Mutations in an antibody Fv against a bacterial XRE-family helix-turn-helix domain

The starting design was an antibody Fv modelled against the XRE-family helix-turn-helix domain of a bacterial DNA-binding transcriptional regulator. All structures and binding effects described here were computed, and none was measured.

Target sequence: MAEVFGKRVREVRHERGWTQEQLAFEAGVKRAYLSEVENGQRNVSLDVVEKLAKALGVGPEALVAE

Starting design: VH: EVQLVESGGGLVQPGGSLRLSCAASGFTYSDRSTHWVRQAPGKGLEWVASIMKIVRKTYYADSVKGRFTISADTSKNTAYLQMNSLRAEDTAVYYCARYKIGEDDEPIGLGYWGQGTLVTVSS VL: DIQMTQSPSSLSASVGDRVTITCRASQSIGSNLAWYQQKPGKAPKLLIYSASNLYSGVPSRFSGSRSGTDFTLTISSLQPEDFATYYCQQNYSPPLTFGQGTKVEIK

Structure prediction before any mutation:
């Protein structure tokens, strides 16, 4: 789950053309934390999922595996 | 080698339709956003439309909204721009472009561009 | 919509001159700005991404900077091959607007 979520966040960020630093800034998280999330090293709370989705301009469902 | 190739341009009368294609080859995966940018003769660059395939979203410039439809066929690694109700002001060279992702896994802006295809709308 | 106001619209300079081109965003876009070079009859080429990062293969005489919503492309020592039109583009949010362009002519 963490690896699938992390990969999806990275893919959506790439599709938007944003650096990791830019997404971290917009989501209000530290870049190091975002790096761990994208590499599948963190399970994230719903709050963090919503912060990332809002920053990326998508619904939370776009970031979770179905 | 990575390439983007536009096709489908030509001469069309006002009110007519054309479909442009942007065929991508040499990419390591097919699920990338594609962006259409046009340039009228002697004018600057104008962003037209984008498709973000992973999140299944499409975006359009106000000047084309309701008349143009961007789509993609992942199996063919090709994006399309369906242009309906064409007007003289749609006359331009149409480019497709994609983001390049660097070795550090960071986006490098629109690093890939096609050669462009000319659309001329006149009676 | 985010407006990108680019200036000047054109300029003439001599080989060796320092050239400065600016873009101003109508709202905050962070560092989500790229600079492109376009020569007549050709597709644009990426020069600078993320406001200040030099794209691979671009000469080091090109640089980009940001101060708030003001972005600058600088050519430190203009060369004959730098005759072109330059565009900024924001990639913060659609519509992904371009500046109006700056035509650089070599004397």
């Amino acid at each position: 789950m963490a690896e699938v979520f992390g990969k999806r966040v990275r893919e959506v960020r790439h599709e938007r053309g944003w650096t990791q630093e830019q997404l971290a800034f917009e989501a209000g998280v530290k870049r190091a934390y975002l790096s761990e999330v994208e590499n599948g090293q963190r399970n994230v709370s719903l709050d963090v999922v919503e912060k990332l989705a809002k920053a990326l301009g998508v619904g939370p469902e776009a970031l979770v595996a179905e | 080698e990575v390439q983007l190739v536009e096709s489908g341009g030509g001469l069309v009368q006002p009110g007519g339709s054309l479909r442009l294609s942007c065929a991508a080859s040499g990419f390591t995966y097919s699920d990338r956003s594609t962006h259409w940018v046009r340039q009228a003769p002697g004018k600057g660059l104008e962003w037209v439309a984008s498709i973000m395939k992973i999140v299944r979203k499409t975006y359009y410039a106000d000047s084309v909204k309701g008349r143009f439809t961007i789509s993609a066929d992942t199996s063919k690694n090709t994006a399309y721009l369906q242009m309906n109700s064409l007007r003289a002001e749609d006359t331009a060279v149409y480019y497709c472009a994609r983001y390049k992702i660097g070795e550090d896994d960071e986006p490098i802006g629109l690093g890939y561009w096609g050669q462009g295809t000319l659309v001329t709308v006149s009676s | 919509d985010i407006q990108m106001t680019q200036s000047p619209s054109s300029l003439s300079a001599s080989v060796g001159d320092r050239v400065t081109i600016t873009c101003r965003a109508s709202q905050s876009i962070g560092s989500n700005l790229a600079w492109y070079q376009q020569k007549p009859g050709k597709a644009p080429k990426l020069l600078i991404y993320s406001a200040s990062n030099l794209y691979s293969g671009v000469p080091s005489r090109f640089s980009g900077s940001r101060s708030g919503t003001d972005f600058t492309l600088t050519i430190s020592s203009l060369q004959p091959e730098d005759f072109a039109t330059y565009y900024c583009q924001q990639n913060y949010s659609p519509p992904l607007t371009f500046g109006q362009g700056t035509k650089v002519e070599i004397k």

Binder residues are marked heavy or light, and all others belong to the target. Numbering is sequential along each chain and follows no antibody scheme.

CDR-H1 and CDR-H2 gathered around the target's Glu15, which hydrogen-bonded to heavy Ser33 and to the backbone of heavy residues 53 to 55. CDR-H3 lay across His14 to Gln20, with heavy Asp105 and Glu106 forming salt bridges to the target's Arg10 and Arg13. The light chain met Arg16 to Trp18, Gln22 and Glu26. This design was the first baseline, the best so far, on which variants were built and against which they were compared.

1. Heavy Arg32→Lys left the Fv an equally good predicted binder. The CDR-H1 arginine had only grazed Glu15, whereas lysine rested against His14. The swap preserved the positive charge, and the new contact brought no evident gain, so the baseline stood.

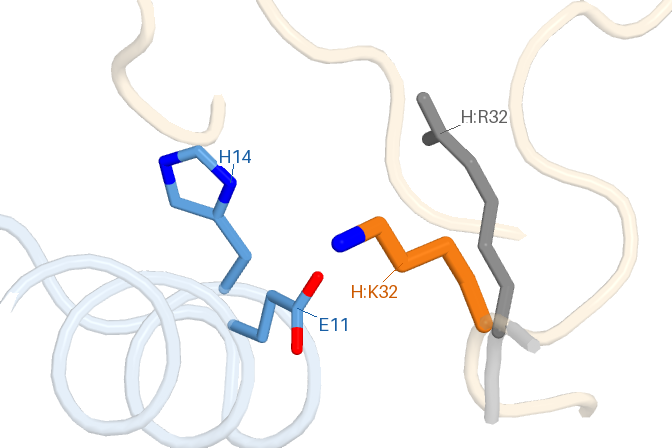
Heavy Arg32→Lys is shown near Glu11 and His14, with the old side chain gray, the new one orange and target residues blue. Each close-up shows one of several predicted models, with close polar atoms joined by dashes; the text counts only contacts that most of the models share.

2. Heavy Ile54→Arg and Glu106→Gln, with light Ser31→Arg and Tyr92→Phe, weakened predicted affinity. Heavy Arg54 brought a positive charge close to Arg8, and heavy Gln106 lost the Arg13 salt bridge and the bond to the Gln20 backbone. Light Phe92, lacking a hydroxyl, no longer hydrogen-bonded to Glu26, while light Arg31 found no lasting contact. Repulsion and lost polar pairings were plausible causes, but their shares could not be separated.

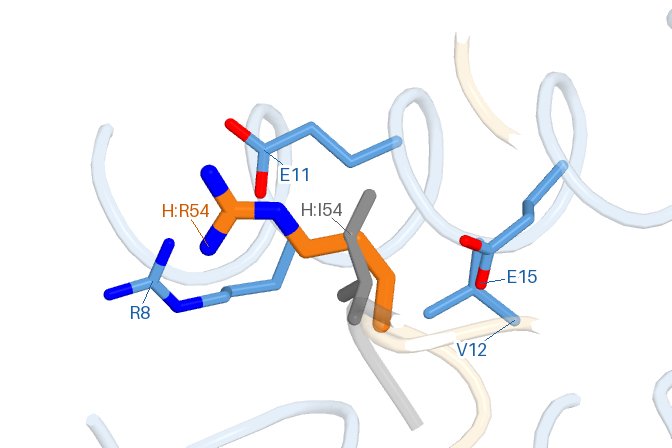
Heavy Ile54→Arg is shown with the target's Arg8, Glu11, Val12 and Glu15.

3. The heavy Ile54→Leu variant was set against the baseline, and its computed binding was indistinguishable. Isoleucine in CDR-H2 had lain against Glu11 and Glu15. Leucine lay along Arg8, Glu11 and Val12, and its backbone bonded to Arg8 as well as Glu15. This helix face appeared to accept either aliphatic shape, and isoleucine stayed.

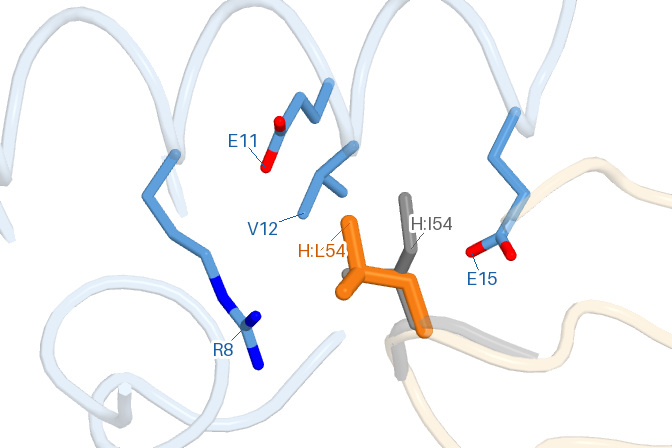
Heavy Ile54→Leu is shown with the target's Arg8, Glu11, Val12 and Glu15.

4. Heavy Val55→Phe, Tyr99→Leu and Glu106→Asp, with light Tyr92→Phe, were predicted to make the Fv stick far less tightly. The old residues spanned the interface: heavy Val55 on Val12 and Val58, heavy Tyr99 on Arg16 and Gly17, heavy Glu106 on Arg13, and light Tyr92 on Trp18 and Glu26. The variant could not be placed reliably on the target, so there were no new contacts to explain the loss.

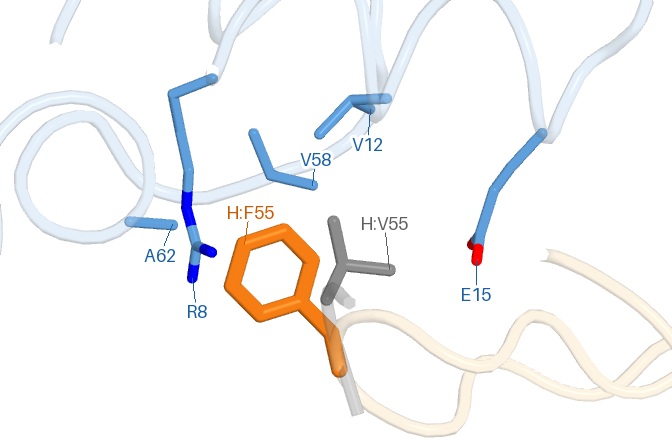
Heavy Val55→Phe is shown with the target's Arg8, Val12, Glu15, Val58 and Ala62.

5. Judged against the baseline, the heavy Asp105→Asn variant's modelled hold was neither firmer nor looser. The neutral amide gave up the Arg10 salt bridge, while the residue's backbone still bonded to His14. That charge pair therefore seemed dispensable, as exposed salt bridges often are. The aspartate was retained.

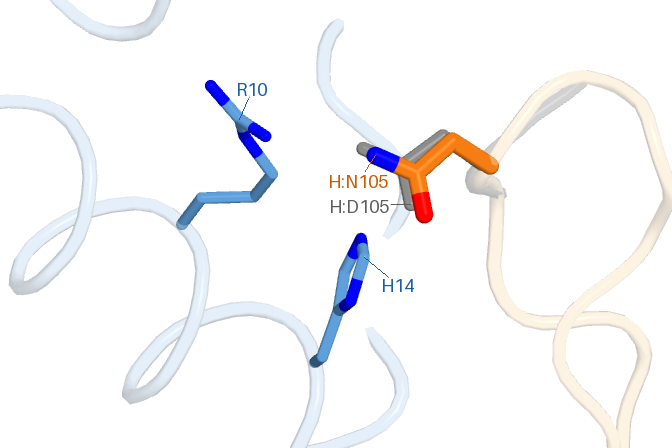
Heavy Asp105→Asn is shown with the target's Arg10 and His14.

6. Heavy Ile54→Leu, with light Gly30→Asn, Asn91→His and Tyr92→Arg, left the Fv a stronger predicted binder. In CDR-L1, light Asn30 hydrogen-bonded to Gln22 and touched Phe25, where glycine had offered almost nothing. In CDR-L3, light Arg92 replaced tyrosine's hydrogen bond to Glu26 with a salt bridge, although light His91 lost asparagine's bonds to Gly17 and Trp18. Heavy Leu54 had been neutral alone, which suggested that the gain came from the light chain. All four mutations entered the baseline.

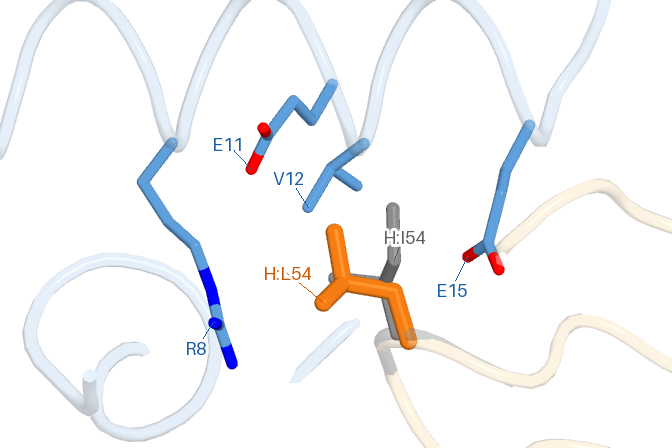
Heavy Ile54→Leu is shown beside the target's Arg8, Glu11, Val12 and Glu15.

7. Heavy Asp31→His, Ile101→Ser and Asp105→Lys, with light Arg92→Ser, lowered expected affinity. Light Ser92 kept a backbone bond to Arg16 but could not form the Glu26 salt bridge. Heavy Ser101 lost isoleucine's packing against His14, and heavy Lys105 lost the bonds to Arg10 and His14. Heavy His31, like the aspartate, only brushed Glu15. Any of the losses could have contributed.

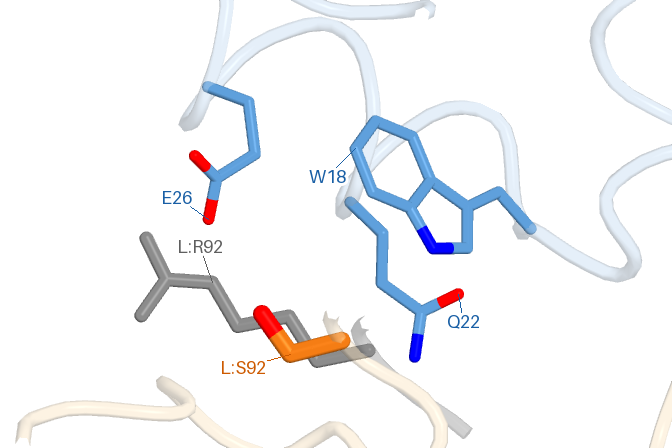
Light Arg92→Ser is shown with the target's Trp18, Gln22 and Glu26.

8. When the heavy Glu106→Asn variant was compared with the baseline, its predicted binding was about the same. Asparagine exchanged the Arg13 salt bridge for a hydrogen bond and still reached Thr19 and the Gln20 backbone. A neutral polar group seemed sufficient here if it kept those partners. The baseline did not change.

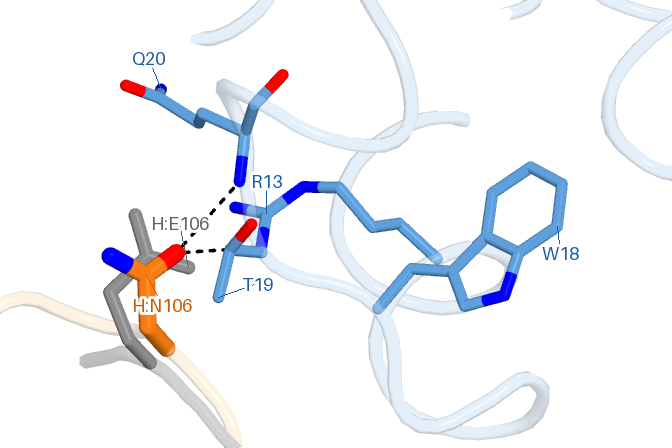
Heavy Glu106→Asn is shown with the target's Arg13, Trp18, Thr19 and Gln20.

9. Heavy Arg32→Leu and Glu106→Ser, with light His91→Thr and Arg92→Lys, made the modelled Fv stick less tightly. Heavy Ser106 lost the bonds to Arg13 and Gln20, though heavy Asp105 took over Arg13 while coming close to the like-charged Glu38. Light Lys92 made no salt bridge to Glu26, hinting that arginine's reach and shape mattered beyond its charge. The other two positions had little contact before or after.

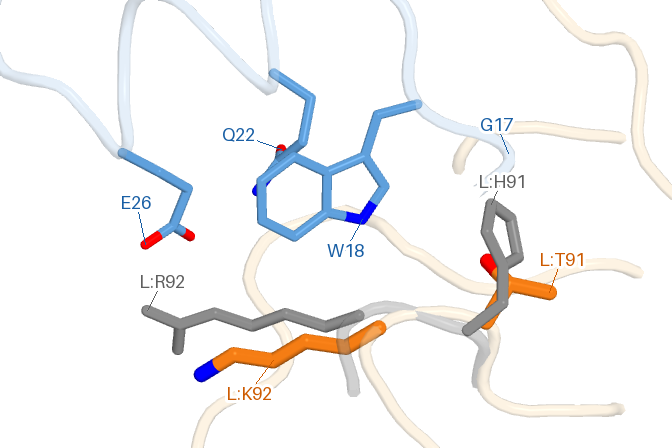
Light Arg92→Lys and His91→Thr are shown with the target's Gly17, Trp18, Gln22 and Glu26.

10. With heavy Asp105→Glu and light Asn32→Leu, His91→Asp and Arg92→Glu, the predicted hold was far looser than the baseline's. Light Glu92 faced Glu26 with a like charge where there had been a salt bridge, and light Leu32 touched Gln22 without asparagine's hydrogen bond. Heavy Glu105 rested on Arg10 without bridging to it, and light Asp91 hardly met the target. The charge reversal was a likely contributor, though it was not tested alone.

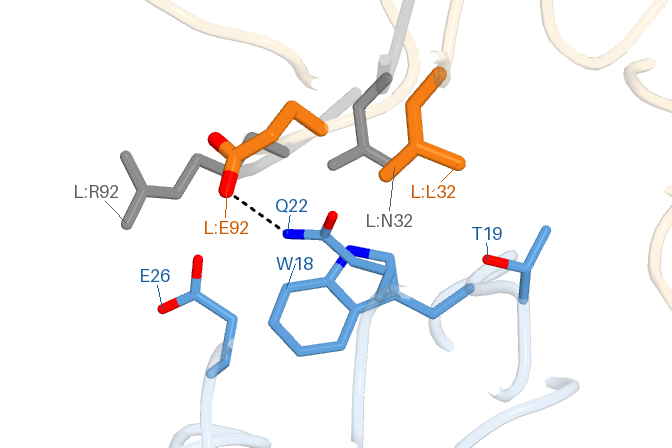
Light Arg92→Glu and Asn32→Leu are shown with the target's Trp18, Thr19, Gln22 and Glu26.

11. Heavy Asp31→Glu left an equally good binder in the prediction and was not kept. Both acids only skimmed Glu15, so the longer side chain changed neither charge nor contact at this CDR-H1 position. Heavy Glu106 gained a salt bridge to the target's Arg31, with no apparent benefit.

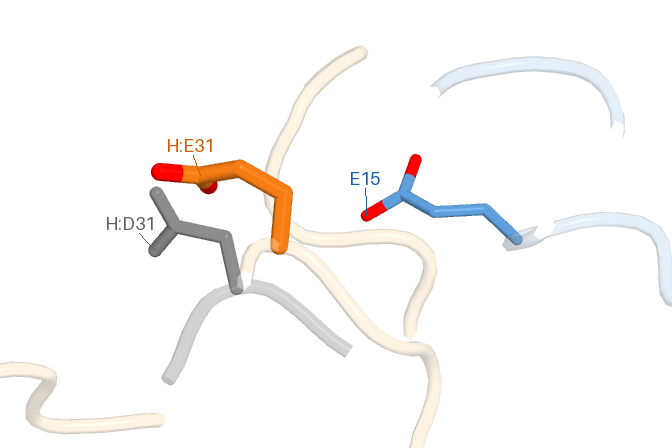
Heavy Asp31→Glu is shown with the target's Glu15.

12. Light Asn30→Leu weakened computed affinity. Leucine still leaned on Phe25 but lost both the packing and the hydrogen bond with Gln22, and elsewhere heavy Pro107 came off His14. Because the two side chains are similar in size, this single mutation suggested that the amide's pairing with Gln22 was worth more than a hydrophobic contact alone.

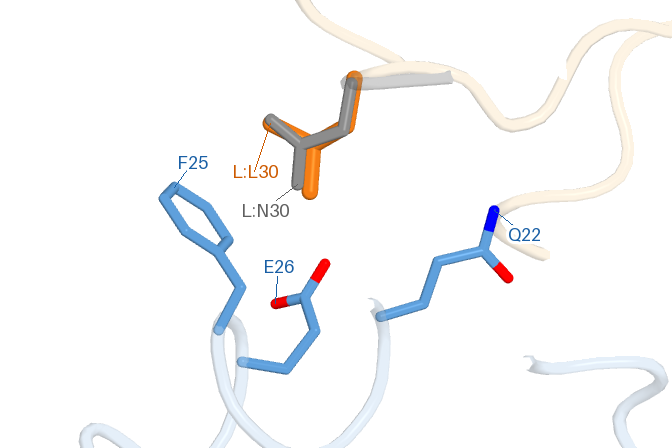
Light Asn30→Leu is shown with the target's Gln22, Phe25 and Glu26.

13. The variant with heavy Ser33→Leu, Lys57→Tyr, Tyr99→Arg and Ile101→Thr was set against the baseline, and its predicted binding was far inferior. Heavy Leu33 lost serine's hydrogen bond to the Glu15 backbone, and the backbone of heavy Lys53 and Leu54 also let go of that glutamate. Heavy Arg99 lost tyrosine's contact with Arg16, and heavy Thr101 scarcely reached His14. New contacts from heavy Tyr57 to Val58, Gly59 and Ala62 did not compensate.

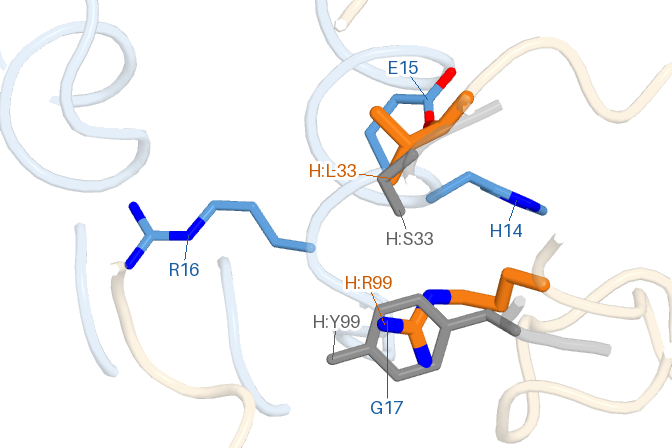
Heavy Tyr99→Arg and Ser33→Leu are shown with the target's His14, Glu15, Arg16 and Gly17.

14. Heavy Ser33→Ile on its own was predicted to make the Fv stick far less tightly. Isoleucine still touched Glu15 but had no hydroxyl to bond to its backbone, and heavy Val55 lost its backbone bond to Glu15 too. The position appeared to need a small hydrogen-bonding side chain, which also fitted the result for the variant carrying leucine there.

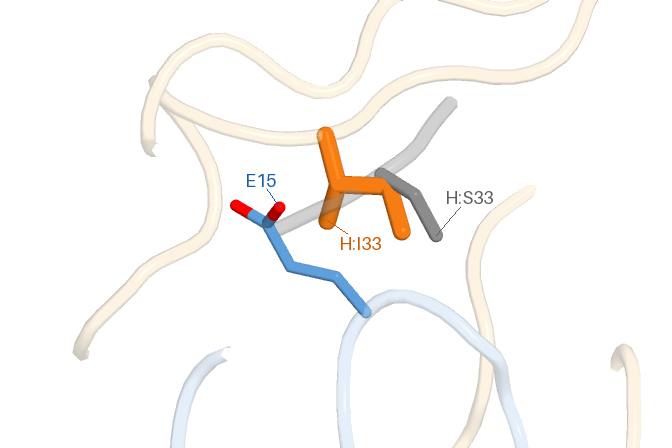
Heavy Ser33→Ile is shown with the target's Glu15.

15. Judged against the baseline, the heavy Asp31→Ser variant's computed hold was firmer. Aspartate had sat at the fringe of Glu15, whereas serine settled against His14. Removing a negative charge near Glu15 may have helped: glutamate had kept the charge and changed nothing, and histidine had been tried only alongside other mutations. Contacts also shifted in CDR-H2 and CDR-H3, so the cause was uncertain. Serine was carried forward.

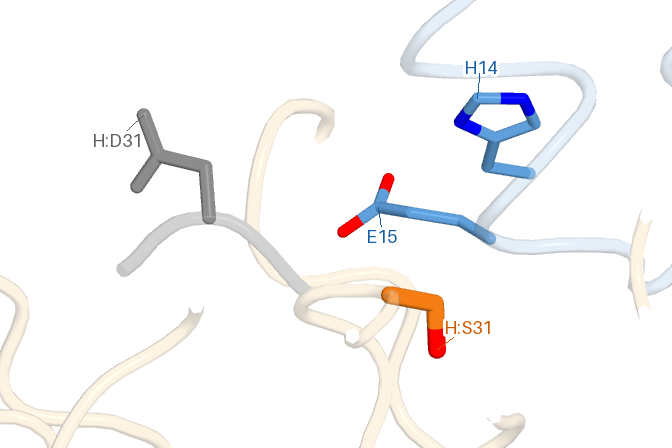
Heavy Asp31→Ser is shown with the target's His14 and Glu15, the old binder laid onto the new pose.

16. Heavy Lys57→Asn left the Fv an equally good predicted binder. Lysine had just reached Gly57, and asparagine made similarly faint contact with Gly57 and Val58. This edge of CDR-H2 seemed to contribute little with either residue, and lysine stayed.

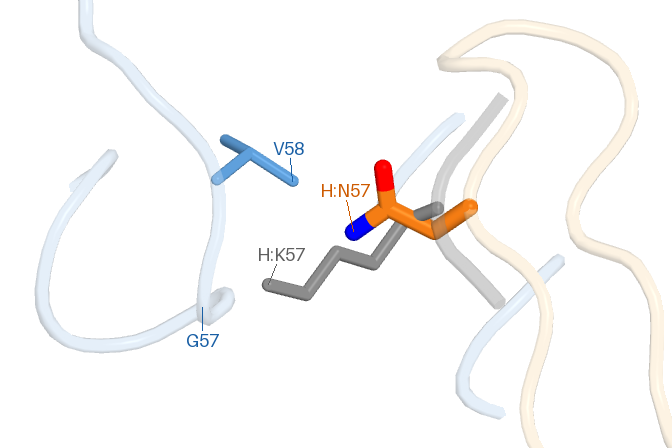
Heavy Lys57→Asn is shown with the target's Gly57 and Val58.

17. Light Pro94→Phe improved predicted affinity. The CDR-L3 proline had hardly reached Arg16, whereas phenylalanine packed against it, and light His91 gained a backbone bond to Trp18. An aromatic ring suits both the aliphatic stem and the charged head of an arginine, which may explain the gain. The mutation joined the baseline.

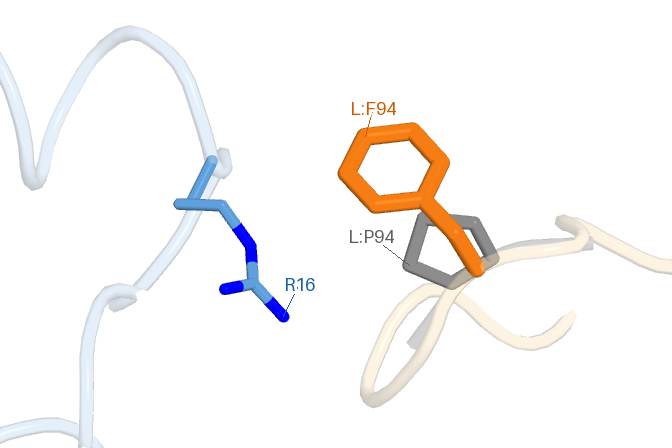
Light Pro94→Phe is shown with the target's Arg16.

18. Heavy Tyr99→Leu, Ile101→Met and Glu106→Arg, with light Ser50→Asn, made the modelled Fv stick far less tightly. Heavy Leu99 kept Gly17 but lost Arg16. Heavy Arg106 reversed the charge that had paired with Arg13, losing that bridge and the bond to Gln20. Heavy Met101 still covered His14, and light Asn50 lost only a marginal contact with Thr19, so the changes at heavy 99 and 106 were the likelier causes.

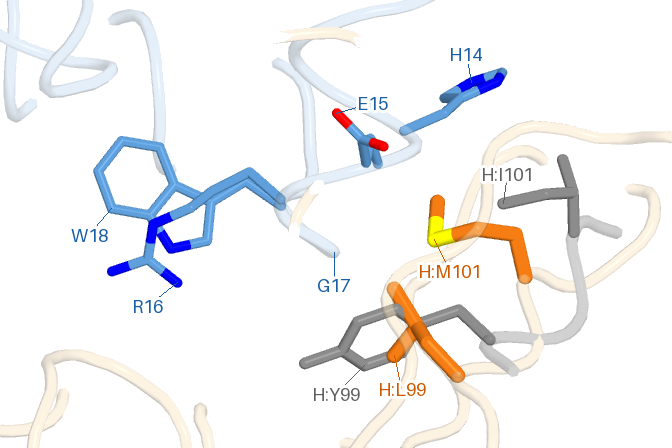
Heavy Tyr99→Leu and Ile101→Met are shown with the target's His14, Glu15, Arg16, Gly17 and Trp18.

The best design overall was variant 17, predicted to bind far better than the start, with a confidently modelled interface. It carried heavy Asp31→Ser and Ile54→Leu, and light Gly30→Asn, Asn91→His, Tyr92→Arg and Pro94→Phe.

Final design: VH: EVQLVESGGGLVQPGGSLRLSCAASGFTYSSRSTHWVRQAPGKGLEWVASIMKLVRKTYYADSVKGRFTISADTSKNTAYLQMNSLRAEDTAVYYCARYKIGEDDEPIGLGYWGQGTLVTVSS VL: DIQMTQSPSSLSASVGDRVTITCRASQSINSNLAWYQQKPGKAPKLLIYSASNLYSGVPSRFSGSRSGTDFTLTISSLQPEDFATYYCQQHRSFPLTFGQGTKVEIK

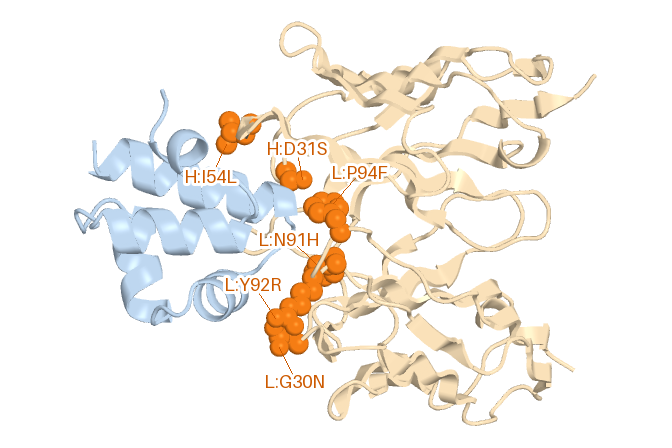
The final complex is shown with the target pale blue, the binder pale orange and side chains that differ from the start as orange spheres.

The predictions favored a binder that enclosed the target from His14 to Trp18, where a helix runs into a loop. Glu15 was best served by a small hydroxyl at heavy 33 and by the CDR-H2 backbone, with aliphatic residues at heavy 54 and 55 against Val12. His14 suited serine at heavy 31 and a hydrophobic residue at heavy 101, and Arg16 suited aromatic rings at light 94 and, less certainly, heavy 99. On the flanks, the favored designs had amides at light 30 and 32 for Gln22, arginine at light 92 for Glu26, and glutamate or asparagine at heavy 106 for Arg13.

The predictions argued most directly against a bulky hydrophobic residue at heavy 33 and against trading the amide at light 30 for leucine. Combined mutations also cautioned against placing like charges by Arg8, Arg13 or Glu26, and against removing the ring at heavy 99.